# Interface swaps in a minibinder against molybdopterin-guanine dinucleotide biosynthesis protein B

The target was molybdopterin-guanine dinucleotide biosynthesis protein B from a candidate division KSB3 bacterium.

Target sequence: MTQHPLPPLITIVGKSGSGKTTLLEKLISEFKHRGYRVGTIKHHLHDFEIDREGKDSWRHARAGADTVVIATPEKLAMIKKTGTDTPVDELRDRMFYDVDIVLAEGYKTADRQWKVEVFRASVHDRPLFRDVPTLLATVTDTDVDTGAPCFEMDDILPLADYLEQICLETKLNSE

Starting binder: MKIIELEEVARAGELREALARIPGFEDPWLLVARRRSERRGKVPIVPSREDAEEYIRENASEDLEVKAHRIR

Co-folded model of the target and the binder:
Amino acid sequence: MTQHPLPPLITIVGKSGSGKTTLLEKLISEFKHRGYRVGTIKHHLHDFEIDREGKDSWRHARAGADTVVIATPEKLAMIKKTGTDTPVDELRDRMFYDVDIVLAEGYKTADRQWKVEVFRASVHDRPLFRDVPTLLATVTDTDVDTGAPCFEMDDILPLADYLEQICLETKLNSE
Amino acid sequence: MKIIELEEVARAGELREALARIPGFEDPWLLVARRRSERRGKVPIVPSREDAEEYIRENASEDLEVKAHRIR
């Protein structure tokens, strides 16, 4: 019998064009550099064709397959019909057994999830979240009060230190 | 100066509540102090902007970078 702690899940939220993807890329790179295994989820509000039209796997789906797996010696992809917008915590629970942290771009309506908001004053008048217990941090280019620590857009290291301390256990805490 | 280490006070989602119970932390600042030779920084919290500036003045060096982050 083993304990199977779920990896922490943090959503990266903000208005379109605020820099969510750029921040996420920086966090992935930094956590990988620190030795963590990182999973990601990208939330799309509208359905679209994931597979490439005309490929054999695409044809399997067109013929009615409910779940299609594409497997290579090094990689695995799954396209699964779900009929619903799967909750982000359910995706983390079911799919991310081999990572130390899950970072999800989007899911701003997932009220219970820990979140980091990216806010640029040039994109929107005010942040989406203020004084919300699940708001861990605001990443921003301006002076704003959100009730959470604010970090600069261009320096990932302080944010990574903060998130590591509050969400992740370090194996080197002999100090 | 009153200094609280993040790891002593809060887990995710608890920081605001923990600070609210501590007199004097009405304008708290989170500092990240990282030695160039180390992967991880320390995250002290101080009660004011003035305390953050003093912490930087007293502790920052060529080997230790300190940056201050406003919580509010």
């Amino acid at each position: 019998m083993t304990q199977h702690p779920l990896p922490p899940l943090i959503t990266i939220v903000g208005k379109s064009g605020s820099g969510k993807t750029t921040l996420l890329e920086k966090l992935i790179s930094e956590f990988k550099h620190r030795g963590y295994r990182v999973g990601t989820i990208k939330h799309h509000l509208h359905d679209f064709e994931i597979d490439r039209e005309g490929k054999d796997s695409w044809r399997h789906a067109r013929a009615g397959a409910d779940t299609v797996v594409i497997a290579t010696p090094e990689k695995l992809a799954m396209i699964k019909k779900t009929g619903t917008d799967t909750p982000v915590d359910e995706l983390r629970d079911r799919m991310f057994y081999d990572v130390d942290i899950v970072l999800a771009e989007g899911y701003k309506t997932a009220d219970r999830q820990w979140k980091v908001e990216v806010f640029r004053a040039s994109v929107h008048d005010r942040p989406l979240f203020r004084d919300v217990p699940t708001l861990l941090a605001t990443v921003t280019d301006t002076d704003v009060d959100t009730g959470a620590p604010c970090f600069e857009m261009d320096d990932i290291l302080p944010l990574a230190d903060y998130l590591e301390q509050i969400c992740l256990e370090t194996k080197l805490n002999s100090e | 100066m009153k200094i609280i280490e993040l790891e002593e006070v809060a887990r995710a989602g608890e920081l605001r509540e923990a600070l609210a119970r501590i007199p004097g932390f009405e304008d708290p600042w989170l500092l990240v102090a990282r030695r160039r030779s180390e992967r991880r920084g320390k995250v002290p919290i101080v009660p004011s902007r003035e305390d953050a500036e003093e912490y930087i003045r007293e502790n920052a060096s060529e080997d230790l970078e300190v940056k201050a982050h406003r919580i509010r």

All structures and effects described here were computed, not measured at the bench.

## The hydrophobic patch around target Y162 and I166

The first mutant was A12M/L30D. Binder A12, in a loop, rested against target W114 and I166, while L30, on the first strand, covered target P149 and Y162. The model returned severely impaired binding, with no reliable placement of the binder. The likelier culprit was L30D, since burying a carboxylate against nonpolar rings is costly, but the swaps were not tested separately.

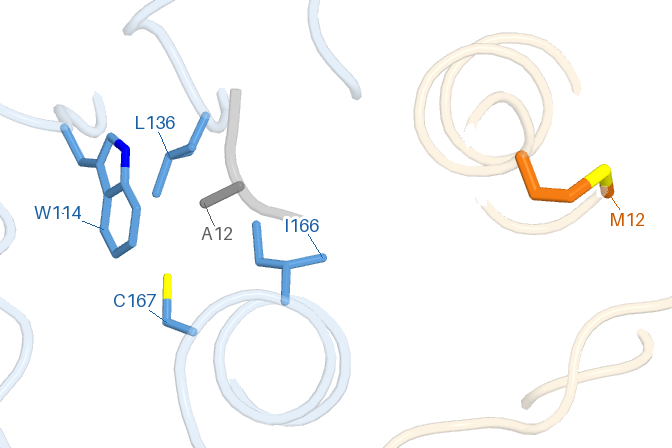
A12M laid onto the earlier design's pose, with the old side chain gray, the new one orange and target W114, L136, I166 and C167 blue. Dashes in these pictures mark polar contacts in a single prediction; the description keeps to bonds found in a majority of the models.

Next came E5P/A12P. Binder loop residue E5 had no consistent partner, and A12 lay against target W114 and I166. With these swaps in the binder, predicted affinity rose, and this became the parent sequence, the base for further swaps. P5 stayed off the target, while P12 kept alanine's contacts and added target C167. Proline restricts the backbone, so either swap may have helped by steadying a loop.

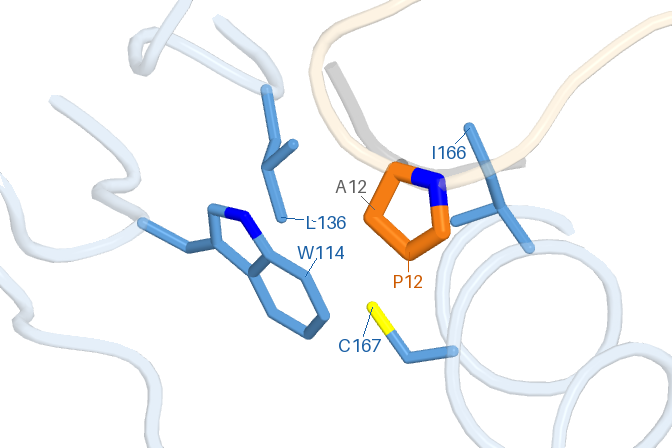
A12P beside target W114, L136, I166 and C167.

## The helix face carrying target D161 and Q165

Consider E7V/R34M. Binder E7, in a loop, only grazed target Q165. Binder R34, on the first strand, formed a salt bridge with target D161 and lay against target L157, hydrogen bonding to its backbone, despite the like charge of the target's own R34 nearby. Relative to the parent sequence, predicted affinity was sharply lowered, and no dependable complex emerged. Methionine could supply neither of arginine's polar bonds, which was a plausible cause, though E7V may have contributed.

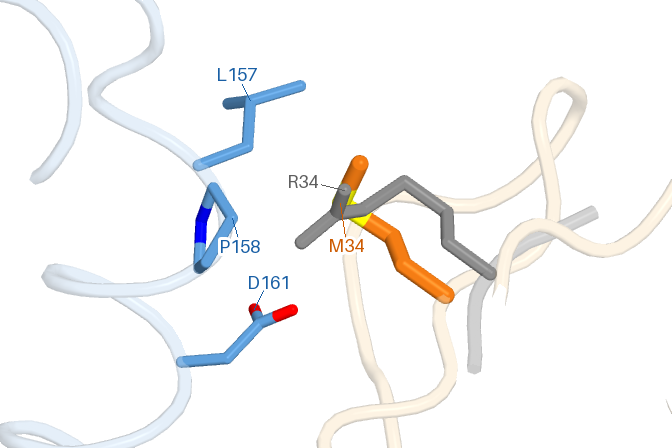
R34M with target L157, P158 and D161.

In G41P/K67R, the binder's original loop glycine had hydrogen bonded through its backbone to target D161 and Q165, and K67, on the third strand, had paired with target D155. Recognition of the target was predicted to deteriorate badly. R67 kept the salt bridge, but P41 merely leaned on target D161. Binder L15 also lost target Y162 and binder R34 lost target L157, although binder R72 gained a salt bridge to target D145. Proline lacks an amide hydrogen and glycine's flexibility, so it probably disrupted the loop's fit.

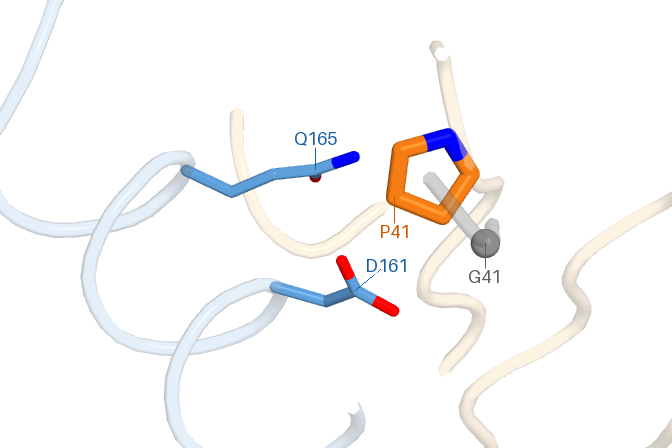
G41P next to target D161 and Q165.

E7R/A60G changed two binder loops, where E7 brushed target Q165 and A60 made no lasting contact. The calculation gave improved binding, and both swaps joined the parent sequence. R7 only skimmed target Q165 and E169, and G60 remained off the interface, so direct contacts explained little. Removing a negative charge near target E169 may have helped, though an effect of G60 could not be excluded.

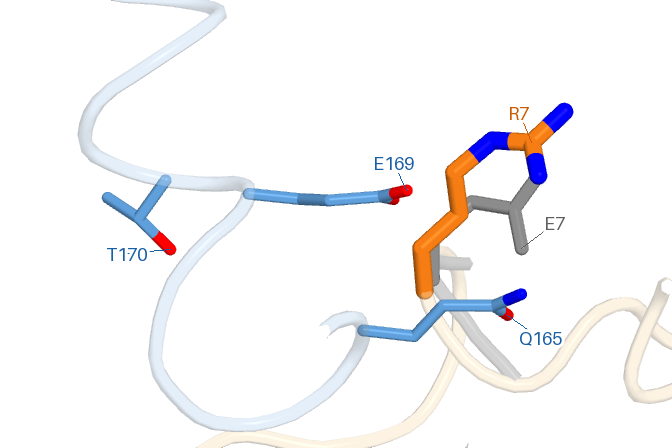
E7R near target Q165, E169 and T170.

L6V/P44I replaced a binder loop leucine that sat against target Y162 and I166, and a second-strand proline with no stable target contact. Once these went in, modelled affinity rose, making this the parent sequence. V6 kept leucine's partners and I44 stayed clear of the target, but neighbouring binder V43 gained contact with target Y162 and a backbone hydrogen bond to target Q165. Isoleucine suits a strand better than proline and may have positioned V43, although the smaller V6 could also have allowed a closer fit.

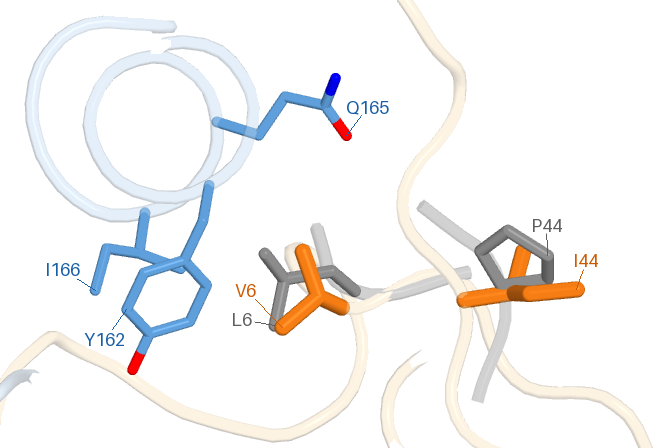
L6V/P44I with target Y162, Q165 and I166.

Take V43H/R70K. Binder V43 nestled against target D161, Y162 and Q165. Binder R70, in the C-terminal tail, made a salt bridge to target D145 and a backbone hydrogen bond to target C150. Computed affinity was far below that of the parent sequence, and the binder's position became uncertain. Since lysine preserved the charge, the larger, more polar histidine in valine's snug site seemed the more likely problem.

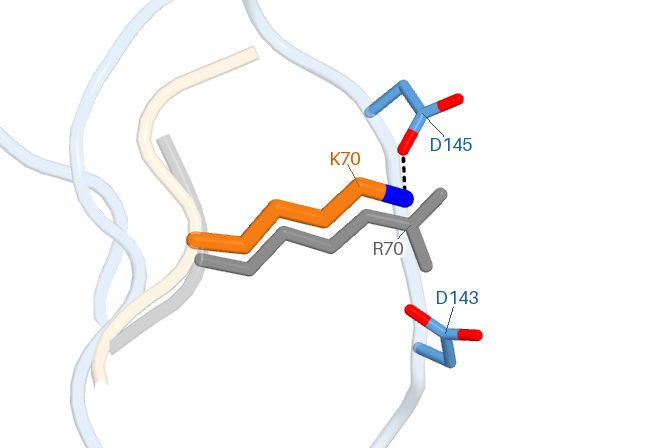
R70K with target D143 and D145.

G41R/R72F altered two binder residues that hydrogen bonded through their backbones, G41 to target D161 and Q165, and terminal R72 to target T146. Recognition was expected to deteriorate greatly. No trustworthy complex was available to inspect. As with proline earlier, position 41 may have lacked room for a side chain or needed glycine's backbone angles, but R72F could have shared the blame.

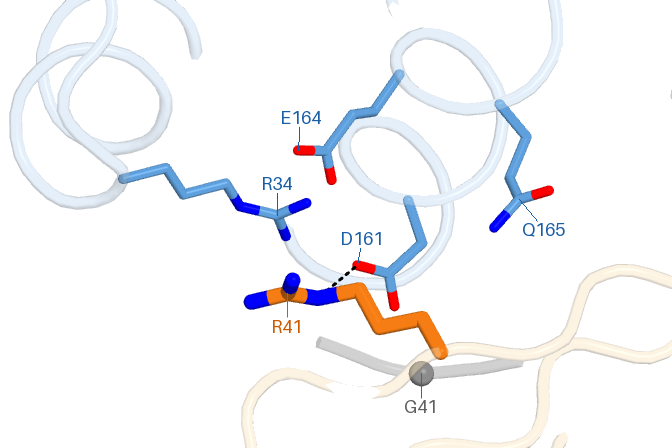
G41R among target R34, D161, E164 and Q165.

## The nonpolar surface and its polar neighbours

Before P12M/R16S, binder P12 touched target W114, I166 and C167, while R16, on the first helix, paired with target D131 and lay against target G147. The model reported essentially unaltered binding, so the parent sequence was retained. M12 had no persistent contact and S16 scarcely reached target G147. However, binder A10 picked up target I166 and binder E14 picked up target P133, suggesting that this stretch could shift and compensate.

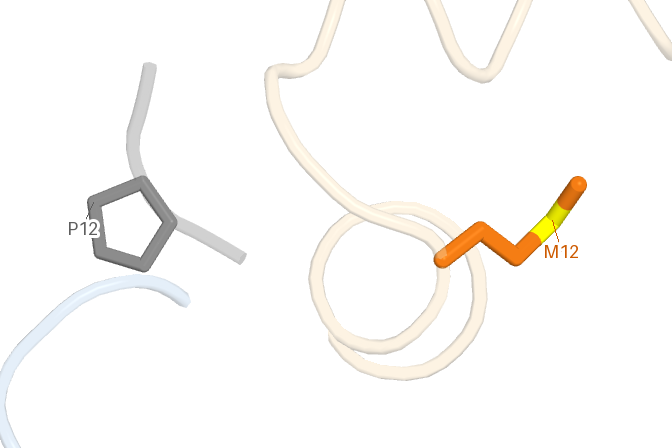
P12M with the old binder laid onto the new pose and no target residue close enough to draw.

V6D/R34Q replaced the binder valine covering target Y162 and I166 and the binder arginine holding target L157 and D161. With this pair installed, predicted affinity fell steeply. D6 made only glancing contact with target Q165, as did Q34 with target L157. Either loss could have mattered, since aspartate is poorly suited to a greasy patch and neutral glutamine cannot form a salt bridge.

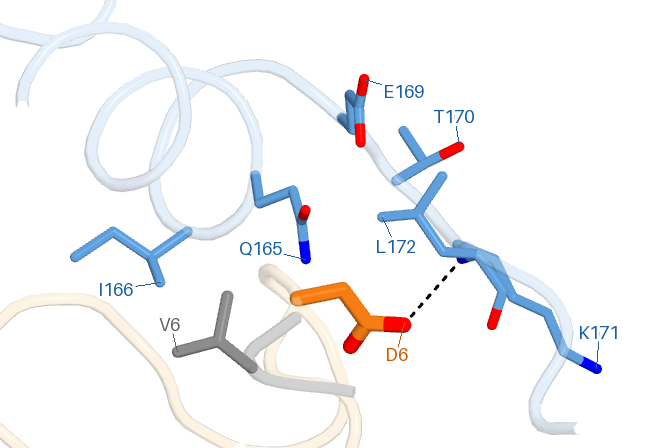
V6D with the old binder laid onto the new pose, alongside target Q165, I166, E169, T170, K171 and L172.

V6S/V43T put hydroxyls in place of two binder valines, V6 against target Y162 and I166, and V43 against target D161, Y162 and Q165. Compared with the parent sequence, modelled affinity was greatly lowered. S6 hardly reached its former partners, whereas T43 kept its contacts and added a hydrogen bond to target Q165. That pointed to lost nonpolar packing at position 6, though polarity at 43 may also have carried a cost.

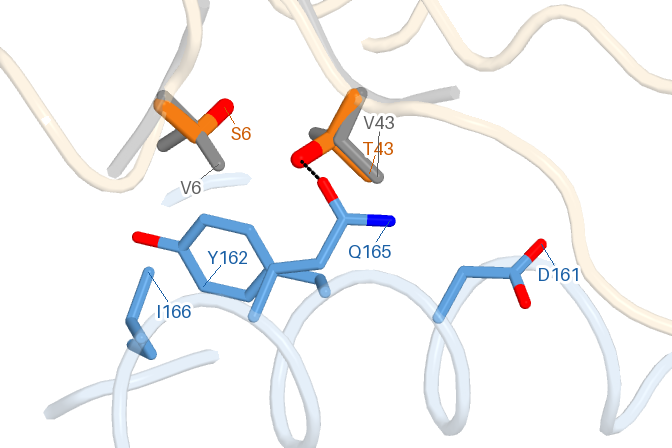
V6S/V43T with target D161, Y162, Q165 and I166.

L15S/R39M involved binder L15, on the first helix against target P149 and Y162, and binder R39, a loop residue that touched target H33 and formed a salt bridge with target E30. Predicted recognition deteriorated. S15 let go of the target, M39 lay against target H33 and R34 without a salt bridge, and binder P12 lost target W114. Both reduced hydrophobic cover and the missing charge pair were reasonable explanations.

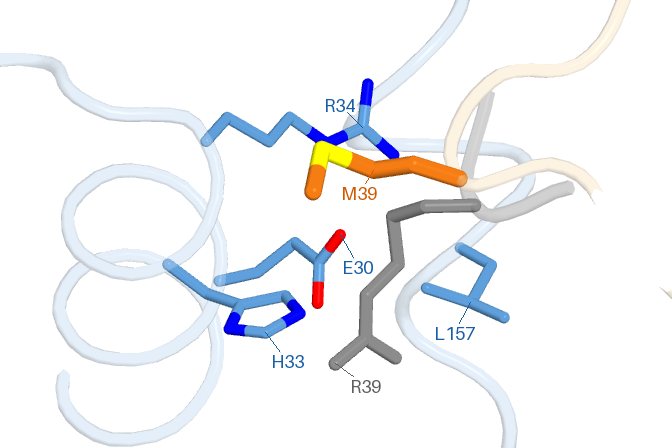
R39M beside target E30, H33, R34 and L157.

## The target loop from D145 to D155, and the interface rim

In R34N/R70F, both original binder arginines had acidic partners. R34 engaged target D161 as well as L157, and R70 engaged target D145 as well as the backbone of C150. The computed result was heavily impaired binding, without a well-defined complex. Binder R34 had now given way to methionine, glutamine and asparagine with similar results, suggesting that its reach and charge mattered, although another swap accompanied it each time.

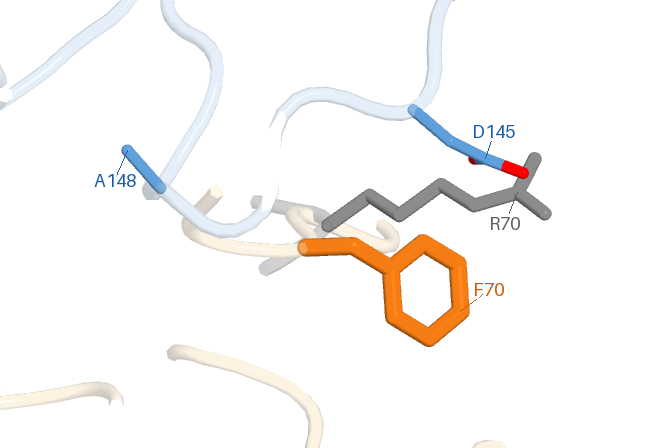
R70F laid onto the earlier design's pose, near target D145 and A148.

K67Y/H69I changed the binder's third strand. K67 had paired with target D155, while H69 had hydrogen bonded to the backbone of target C150 and touched target F151 and P158. When these swaps were introduced, predicted affinity fell. Y67 hydrogen bonded to target D155 and met P158, I69 contacted target P149, C150 and F151, and binder L30 lost target F151. The new packing apparently did not repay the loss of the salt bridge and histidine's hydrogen bond.

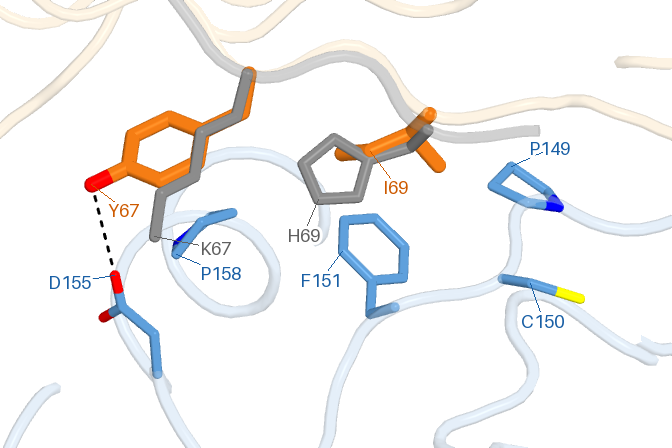
K67Y/H69I with target P149, C150, F151, D155 and P158.

Consider R7L/I71T. Binder R7 lightly touched target Q165 and E169, and I71, in the tail, rested on target P149 while bonding backbone to backbone with target A148. Expected affinity was neither clearly raised nor lowered, and the parent sequence stayed. L7 settled against target Q165 and E169, and T71 preserved isoleucine's contacts. Binder R70 traded its salt bridge for packing against target V144 and D145, and binder R72 lost its bond to target T146. Gains and losses may have cancelled, with leucine, like arginine, keeping negative charge away from target E169.

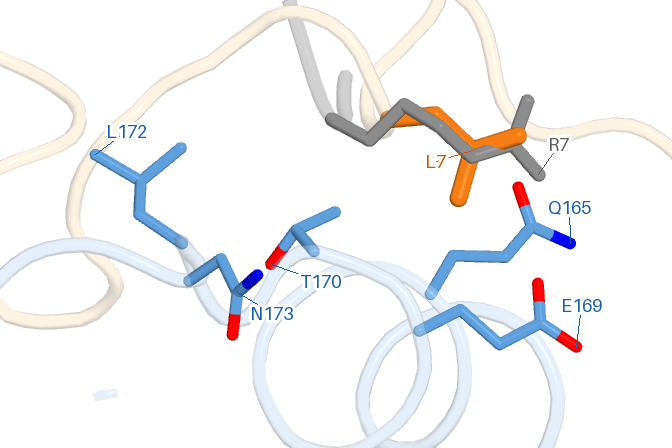
R7L near target Q165, E169, T170, L172 and N173.

R16W/K42V replaced binder R16, which paired with target D131 and touched target G147, and second-strand K42, which just brushed target Q165. Recognition was predicted to continue about unaltered, and the swaps were not kept. W16 hydrogen bonded to the backbone of target G147 and lay over target A148 and P149, while V42 remained marginal. Binder V9 gained a backbone hydrogen bond to target K171, but binder L15 lost target P149 and binder R72 lost target T146. The mutant seemed to redistribute contacts without a net benefit.

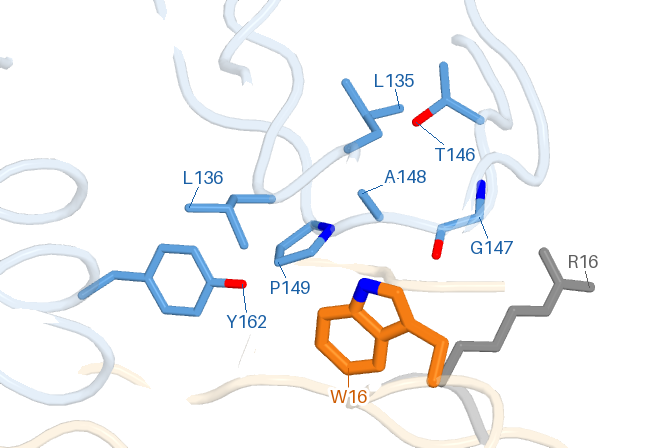
R16W with target L135, L136, T146, G147, A148, P149 and Y162.

## The whole interface

The best design carried E5P/L6V/E7R/A12P/P44I/A60G. It was predicted to bind far better than the starting binder, with a confidently modelled interface.

Its sequence: MKIIPVREVARPGELREALARIPGFEDPWLLVARRRSERRGKVIIVPSREDAEEYIRENGSEDLEVKAHRIR

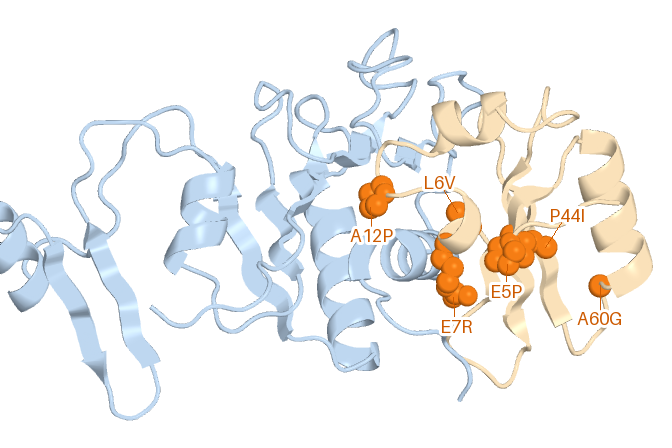
The whole final complex, with the target pale blue, the binder pale orange and side chains that differ from the start as orange spheres.

The predictions favored nonpolar cover over target P149, Y162 and I166, supplied by binder V6, L15, L30 and V43. Every mutant that put a polar or charged residue at one of those positions fared worse, although swaps always came in pairs, so individual roles remained inferences.

Around that core, the predictions favored arginine at binder position 34 to reach target D161, and glycine at 41 to bring the backbone against target D161 and Q165. They also favored a positive charge at 67 for target D155 together with histidine at 69 for the backbone of target C150. In the best design, the binder's tail paired its backbone with target T146, A148 and C150.

Binder positions 7, 12, 16, 42 and 71 appeared more forgiving. The predicted gains came from modest changes around the existing anchors, such as adding loop prolines, removing a strand proline and dropping an acid near target E169. The changes to avoid, by these predictions, were polarity in the nonpolar core, a neutral residue at binder position 34 and replacement of binder G41.